# Substitutions in a minibinder against a moss cysteine proteinase inhibitor

Target, a cysteine proteinase inhibitor from Bryopsida: MLGGKKEVDVQDTNSLEIDELANFAVSEHNNRQNSLEKMNLSKVISCHKQVVSGLMYHFVLEVEQGSQPKQYEAKVWVKPGGASKKLEEFKPKDA

Starting minibinder: SRPFTDEDYMAMLTAAMKEYKKYGKGKSPREFYEEYARRYKAETGVDVTKYEDHFVKLVAEEES

Structure prediction before any mutation:
């Protein structure tokens, strides 16, 4: 089956790249919302990669908003051929 | 005989898109990719025909 999710170790040598994508997701979400309280990424709880027309990264993130820790699910699509990426989903985990 | 990694996949799609943009005039993305995959298999031994739909969707996204 093409497109199966594969777990990525968030504490290994590629953690900087994973952190960059997670921060992109939080930053993009902040830019799309007119919230008085911006979210700040606290840590990446988990990450899974999926082969699509590029790579889709599926995150569970811990963030802080107004001094409150919260968990979110995010999808970041990384397109072939460069720095082009898109936030496809950002929603509360088990709201 | 080394594995075909996610990095190899992304590089392959990147190269296919570049060739399509430069040399694909007069061909549909699907027709172009079928020819590309034949060359890719001949040069590398790796069968990438299963990614045809991913390539076609990528071209459609770039054109929108």
């Amino acid at each position: 089956m093409l497109g199966g999710k594969k777990e990525v170790d968030v504490q290994d040598t590629n953690s900087l790249e994973i952190d960059e994508l997670a921060n992109f997701a939080v930053s993009e979400h902040n830019n799309r919302q007119n919230s008085l309280e911006k979210m700040n990424l606290s840590k990446v709880i988990s990450c899974h990669k999926q082969v699509v027309s590029g790579l889709m990264y599926h995150f569970v993130l811990e963030v802080e908003q107004g001094s409150q820790p919260k968990q979110y699910e995010a999808k970041v699509w990384v397109k072939p051929g460069g720095a082009s990426k898109k936030l496809e989903e950002f929603k509360p985990k088990d709201a | 005989s080394r594995p075909f990694t996610d990095e190899d996949y992304m590089a392959m799609l990147t190269a296919a898109m570049k060739e399509y943009k430069k040399y694909g005039k007069g061909k549909s993305p699907r027709e172009f990719y079928e020819e590309y995959a034949r060359r890719y298999k001949a040069e590398t031994g790796v069968d990438v025909t299963k990614y045809e739909d991913h390539f076609v969707k990528l071209v459609a996204e770039e054109e929108s």

All structures, and all judgments of whether binding rose, fell or held steady, were computed rather than measured.

## Leu58Ala + Glu61His

In the binder's third helix, Leu58 rested against target Pro80, while Glu61 touched target Trp77 and formed a salt bridge with target Lys79. For Leu58Ala + Glu61His, predicted binding was about unchanged relative to the starting design, which was retained.

His61 kept the tryptophan contact but lost the salt bridge, and Ala58 only grazed target Ser53 and Pro80. Binder Met17 now reached that proline, perhaps offsetting the losses.

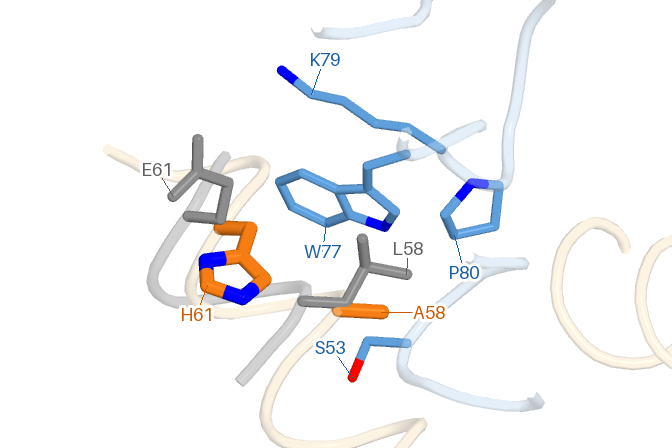
Leu58Ala + Glu61His, with old side chains gray, new ones orange, and target Ser53, Trp77, Lys79 and Pro80 blue. Each close-up shows one of several predicted models, with close polar atoms joined by dashes; a bond that most other predictions lack is treated as absent in the text.

## Tyr9Leu + Lys57Phe

The binder was changed by Tyr9Leu + Lys57Phe. Tyr9, in the first helix, lay against target Val51 and Gly54 and hydrogen-bonded to the backbone of target Val52; Lys57, in the third, brushed target Ser53. What followed for predicted binding was severe impairment.

The candidate could not be placed reliably on the target. Leucine lacks tyrosine's ring and hydroxyl, a plausible cause, although Phe57 may have contributed.

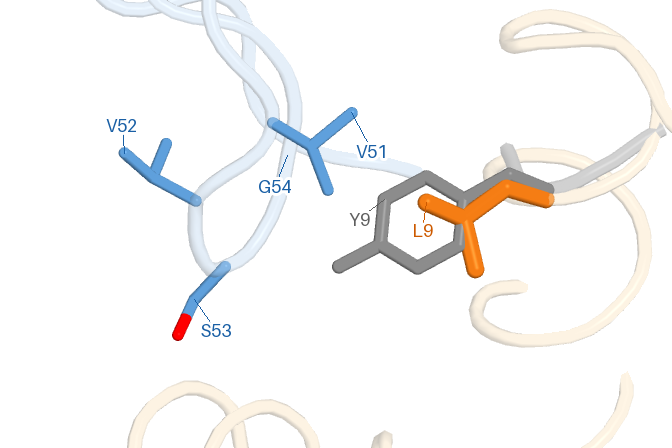
Tyr9Leu overlaid on the earlier pose, beside target Val51, Val52 and Gly54.

## Asp6Trp + Met10Trp

In the first helix, Asp6 paired with target Lys49 and touched target Leu55, while Met10 nestled among target Gly54, Leu55, Val78 and Pro80. The Asp6Trp + Met10Trp candidate's modelled binding fell far short of the starting design's.

No dependable complex emerged. The salt bridge became impossible, and two bulky rings probably crowded the interface.

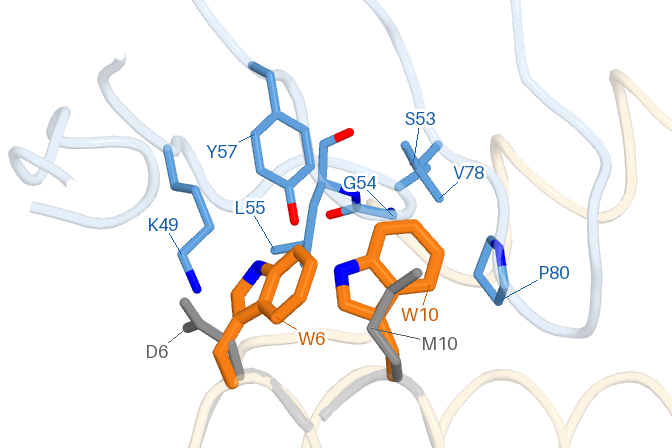
Asp6Trp + Met10Trp overlaid on the earlier pose, near target Lys49, Leu55, Val78 and Pro80.

## Leu58Ala + Glu61Asp

Leu58Ala + Glu61Asp again replaced the leucine on target Pro80 and the glutamate beside target Trp77 and Lys79. The computed verdict for binding was improvement, making this the best design so far.

Asp61 kept both the tryptophan contact and the salt bridge. Target Pro80 gained binder Met17, lost Met10 and was only grazed by Ala58. This candidate differed from the first only at position 61, so aspartate outdid histidine there, probably by preserving the charge pair.

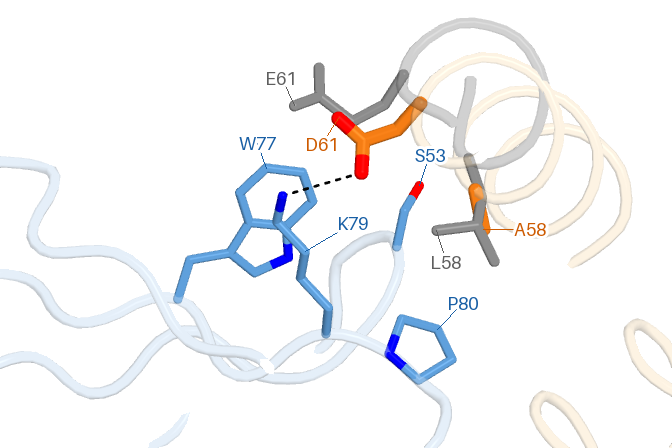
Leu58Ala + Glu61Asp with target Ser53, Trp77, Lys79 and Pro80.

## Glu7Asp + Tyr9Ser

Binder Glu7, in the first helix, formed a salt bridge with target Lys49, and Tyr9 still engaged target Val51, Val52 and Gly54. Adding Glu7Asp + Tyr9Ser was expected to make binding much weaker.

The binding geometry became uncertain. Aspartate preserves the charge, so suspicion fell mainly on serine, which is too short to stand in for tyrosine.

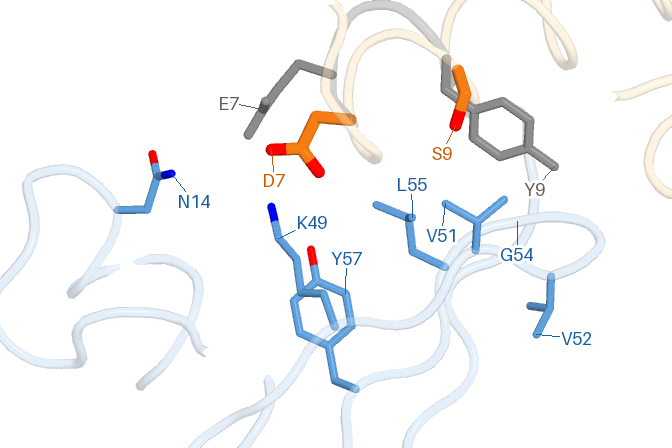
Glu7Asp + Tyr9Ser overlaid on the earlier pose, near target Lys49, Val51 and Val52.

## Asp6Pro + Lys50Gln

Binder Asp6 now bridged to target Lys6 and Lys49 and touched target Leu55, whereas Lys50, in a binder loop, had no lasting partner. For Asp6Pro + Lys50Gln, predicted binding improved, and both substitutions were carried forward.

Pro6 leaned on target Lys49 and Leu55 without salt bridges, and Gln50 skimmed target Gly3. Binder Met10 reached target Lys79, Tyr9 left target Gly54, and Glu7 lay near the like-charged target Glu17. Proline may have steadied the start of the helix, though neither substitution was tested alone.

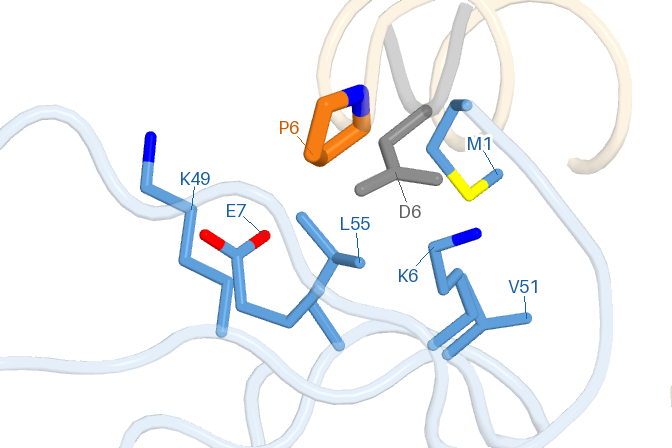
Asp6Pro with target Lys6, Lys49 and Leu55.

## Phe4Lys + Met10Asn

Phe4Lys + Met10Asn changed a loop phenylalanine with no consistent target contact and the methionine lying against target Gly54, Leu55, Val78 and Lys79. A large loss of predicted binding followed.

No trustworthy arrangement was found. Short, polar asparagine probably suited this largely nonpolar patch poorly, and losing Phe4 might also have disturbed the binder's fold.

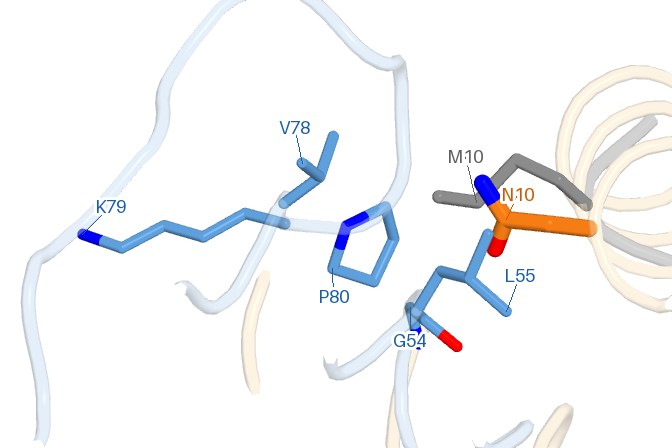
Met10Asn with target Gly54, Leu55, Val78 and Lys79.

## Tyr9Glu + Ala58Phe

Binder Tyr9 rested on target Val51 and Leu55 and bonded to the target's Val52 backbone; Ala58 lightly touched target Ser53 and Pro80. In computed binding, Tyr9Glu + Ala58Phe greatly underperformed the best design so far.

Its contacts could not be assigned. Glutamate would put a charge against nonpolar side chains, and phenylalanine may have been too large for position 58.

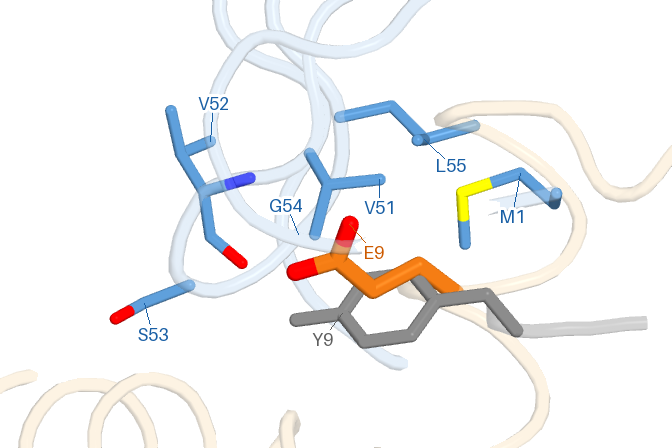
Tyr9Glu overlaid on the earlier pose, beside target Val51, Val52 and Leu55.

## Leu13Arg + Asp61Ser

Leu13, in the first helix, sat against target Ser53 and Pro80, while Asp61 met target Trp77 and Lys79. When Leu13Arg + Asp61Ser was introduced, the predicted verdict was major impairment.

The binder had no convincing placement. Burying arginine's charge, removing the salt bridge, or both could have been responsible.

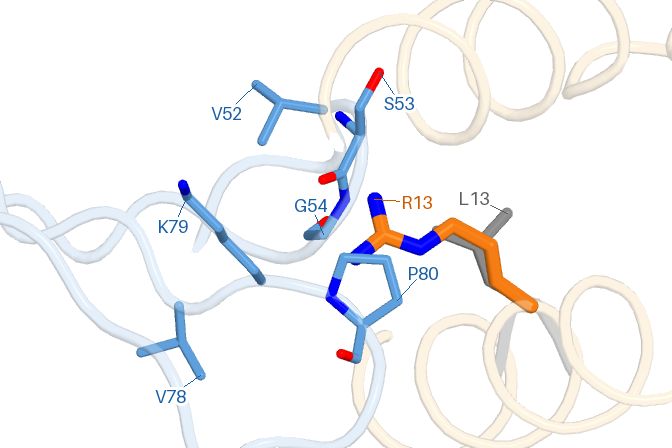
Leu13Arg overlaid on the earlier pose, near target Ser53 and Pro80.

## Glu7Tyr + Gln50Asn

Binder Glu7 paired with target Lys49 near target Glu17, and Gln50 scarcely reached target Gly3. Adding Glu7Tyr + Gln50Asn was predicted to weaken binding sharply.

No reliable complex resulted. Losing the salt bridge probably outweighed any relief from like-charge repulsion, though Asn50 could also have mattered.

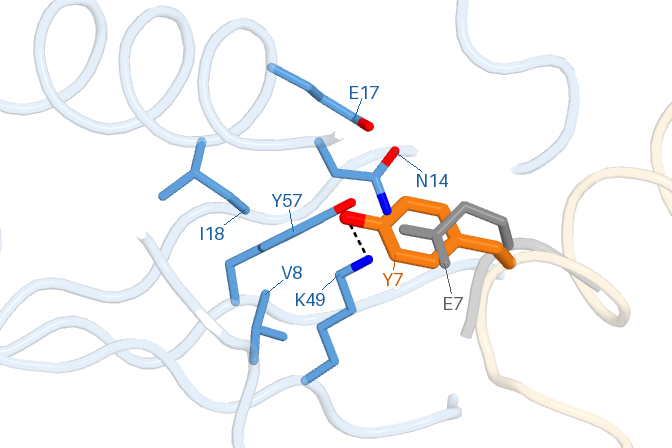
Glu7Tyr with target Asn14, Glu17 and Lys49.

## Phe4Met + Leu13Met

Binder Phe4 still lacked a regular target partner, and Leu13 contacted target Ser53 and Pro80. For Phe4Met + Leu13Met, modelled binding weakened relative to the best design so far.

Met4 found no steady partner either, and Met13 kept the proline but lost the serine, although binder Tyr9 regained target Gly54. Branched leucine may have filled this spot better than flexible methionine.

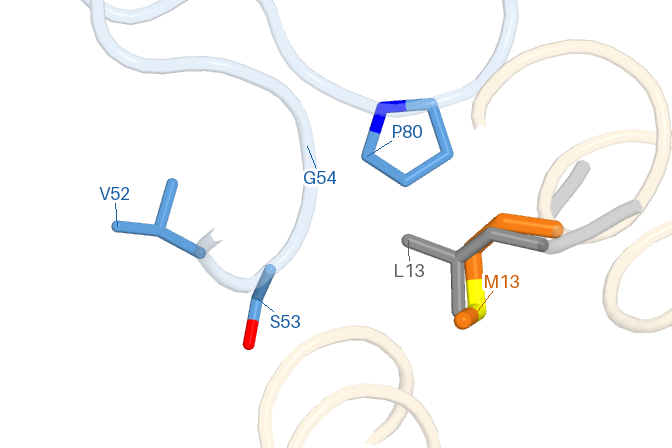
Leu13Met with target Ser53 and Pro80.

## Glu7Asp + Lys57Asp

The binder was changed by Glu7Asp + Lys57Asp, shortening the acid paired with target Lys49 and reversing a charge that brushed target Ser53. What followed was enhanced predicted binding, and both substitutions were kept.

Asp7 retained the salt bridge and stayed near target Glu17, Asp57 still brushed the serine, and binder Met10 regained target Pro80. These similar contacts did not clearly explain the gain. Tolerance of Asp7 here did suggest that Tyr9Ser had caused the earlier loss with Glu7Asp + Tyr9Ser.

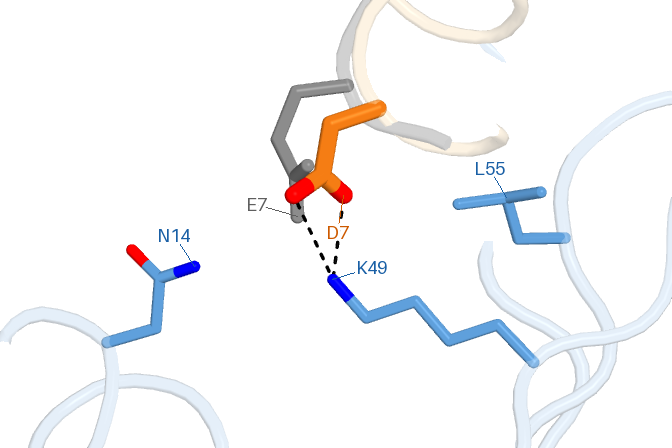
Glu7Asp with target Asn14, Lys49 and Leu55.

## Asp7Tyr + Tyr51Leu

Binder Asp7 paired with target Lys49, and Tyr51, in a binder loop, lay against target Leu2 and Val51. The Asp7Tyr + Tyr51Leu candidate's predicted binding trailed the best design so far by a wide margin.

Its position was unresolved. It gave up both an acid and an aromatic contact, and either loss might have sufficed.

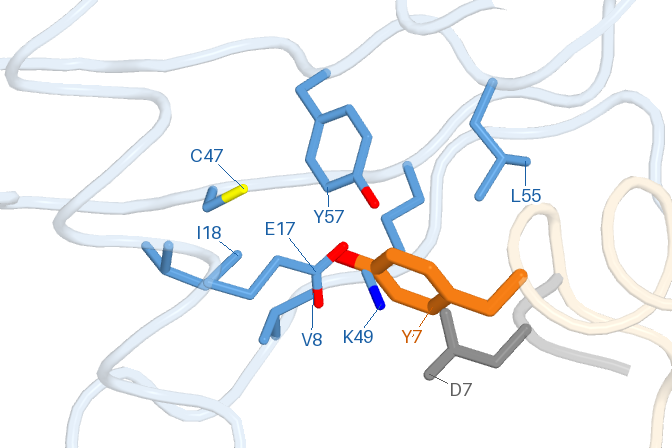
Asp7Tyr overlaid on the earlier pose, near target Glu17, Lys49 and Leu55.

## Gln50Asn + Ala58Met

Binder Gln50 now made no persistent contact, and Ala58 just reached target Ser53 and Pro80. With Gln50Asn + Ala58Met introduced, the computed verdict was severe impairment.

No credible pose emerged, and the sparse original contacts did not explain why. Bulk alone was a doubtful cause, since leucine had once occupied position 58. Asn50, present in two poor candidates, may have altered the loop.

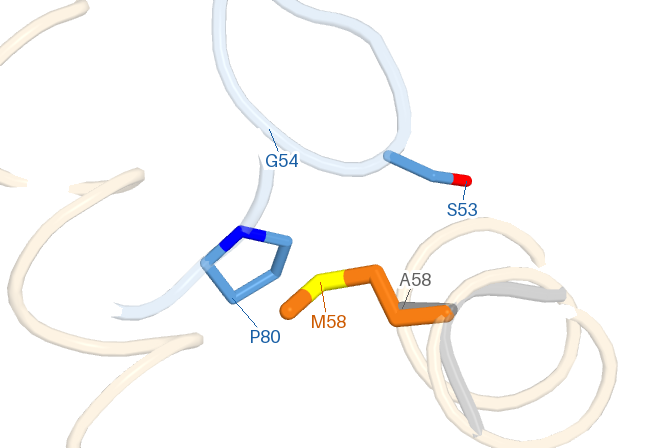
Ala58Met overlaid on the earlier pose, beside target Ser53, Gly54 and Pro80.

## Tyr9Gly + Tyr51Ile

Binder Tyr9 engaged target Val51, Val52 and Leu55, while Tyr51 touched target Leu2 and Val51. Adding Tyr9Gly + Tyr51Ile was expected to make binding far weaker.

The complex could not be modelled with confidence. Removing both rings probably stripped away the packing around target Val51, and glycine also tends to destabilize helices.

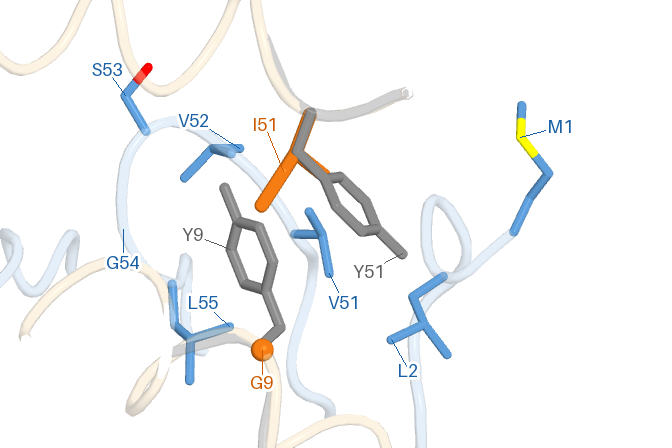
Tyr9Gly + Tyr51Ile overlaid on the earlier pose, near target Leu2, Val51, Val52 and Leu55.

## Asp7Trp + Gln50Gly

Asp7Trp + Gln50Gly replaced the acidic partner of target Lys49 and a loop glutamine without stable target contacts. Predicted binding was greatly weakened relative to the best design so far.

No clear binding mode remained. Tryptophan cannot form the salt bridge, and glycine may have loosened the loop.

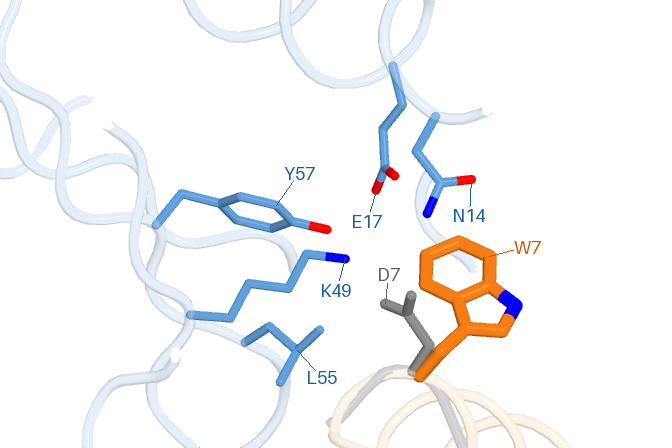
Asp7Trp overlaid on the earlier pose, near target Glu17, Lys49 and Tyr57.

## Asp7Asn + Leu13Asp

Asp7Asn + Leu13Asp changed the acid facing target Lys49 and the leucine against target Ser53 and Pro80. A steep drop in computed binding followed.

The binder's placement was again uncertain. Asparagine keeps aspartate's size but not its charge, while Asp13 would press a charge against a nonpolar proline ring; both probably carried a cost.

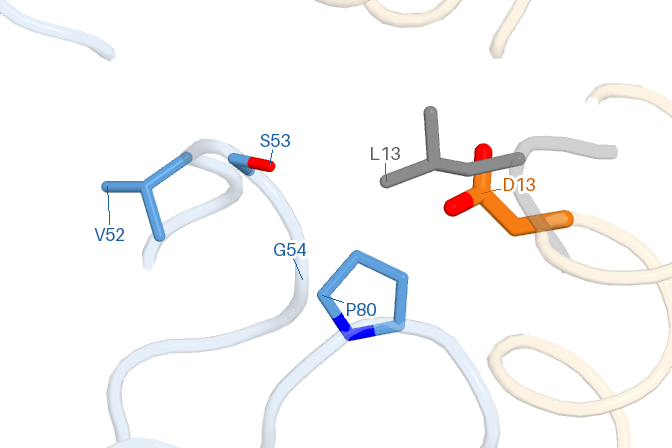
Leu13Asp with target Ser53, Gly54 and Pro80.

## The resulting design

The best design overall carried Asp6Pro + Glu7Asp + Lys50Gln + Lys57Asp + Leu58Ala + Glu61Asp. Its predicted binding was far better than the starting design's, and its interface was modelled confidently.

Final sequence: SRPFTPDDYMAMLTAAMKEYKKYGKGKSPREFYEEYARRYKAETGVDVTQYEDHFVDAVADEES

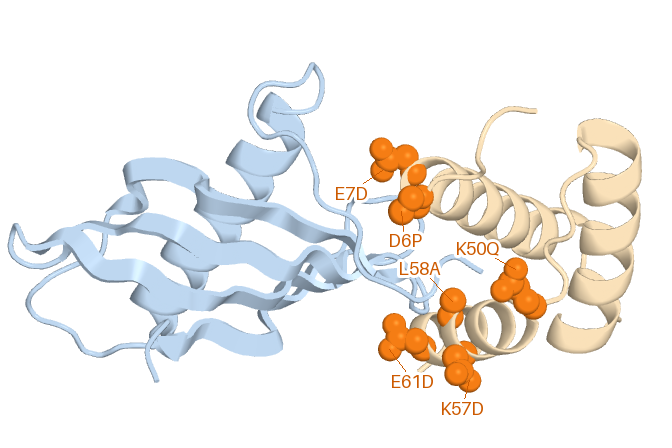
The final complex, with the target pale blue, the binder pale orange and side chains that differ from the start as orange spheres.

## What this target wants from a binder

The predictions favored a largely nonpolar face on the binder's first helix. Aromatic Tyr9 covered target Val51 and Leu55 and hydrogen-bonded to the target's Val52 backbone, while hydrophobic Met10, Leu13 and Met17 gathered around target Pro80. Binder Phe4 and Tyr51 added rings against target Leu2, and binder Thr14 and His54 made backbone hydrogen bonds with target Gly81 and Ser53, respectively.

Around this core, they favored short acids at binder positions 7 and 61, facing target Lys49 and Lys79. Binder Pro6, Gln50, Asp57 and Ala58 belonged to improving pairs, but their individual contributions were not isolated.

The predictions disfavored every candidate that replaced binder Tyr9, Met10, Leu13 or Tyr51, removed the charge at position 7, or enlarged Ala58. Because the substitutions came in pairs, the best-supported warnings were those that recurred most with different partners: avoid losing the tyrosine at 9, the leucine at 13 or the acid at 7.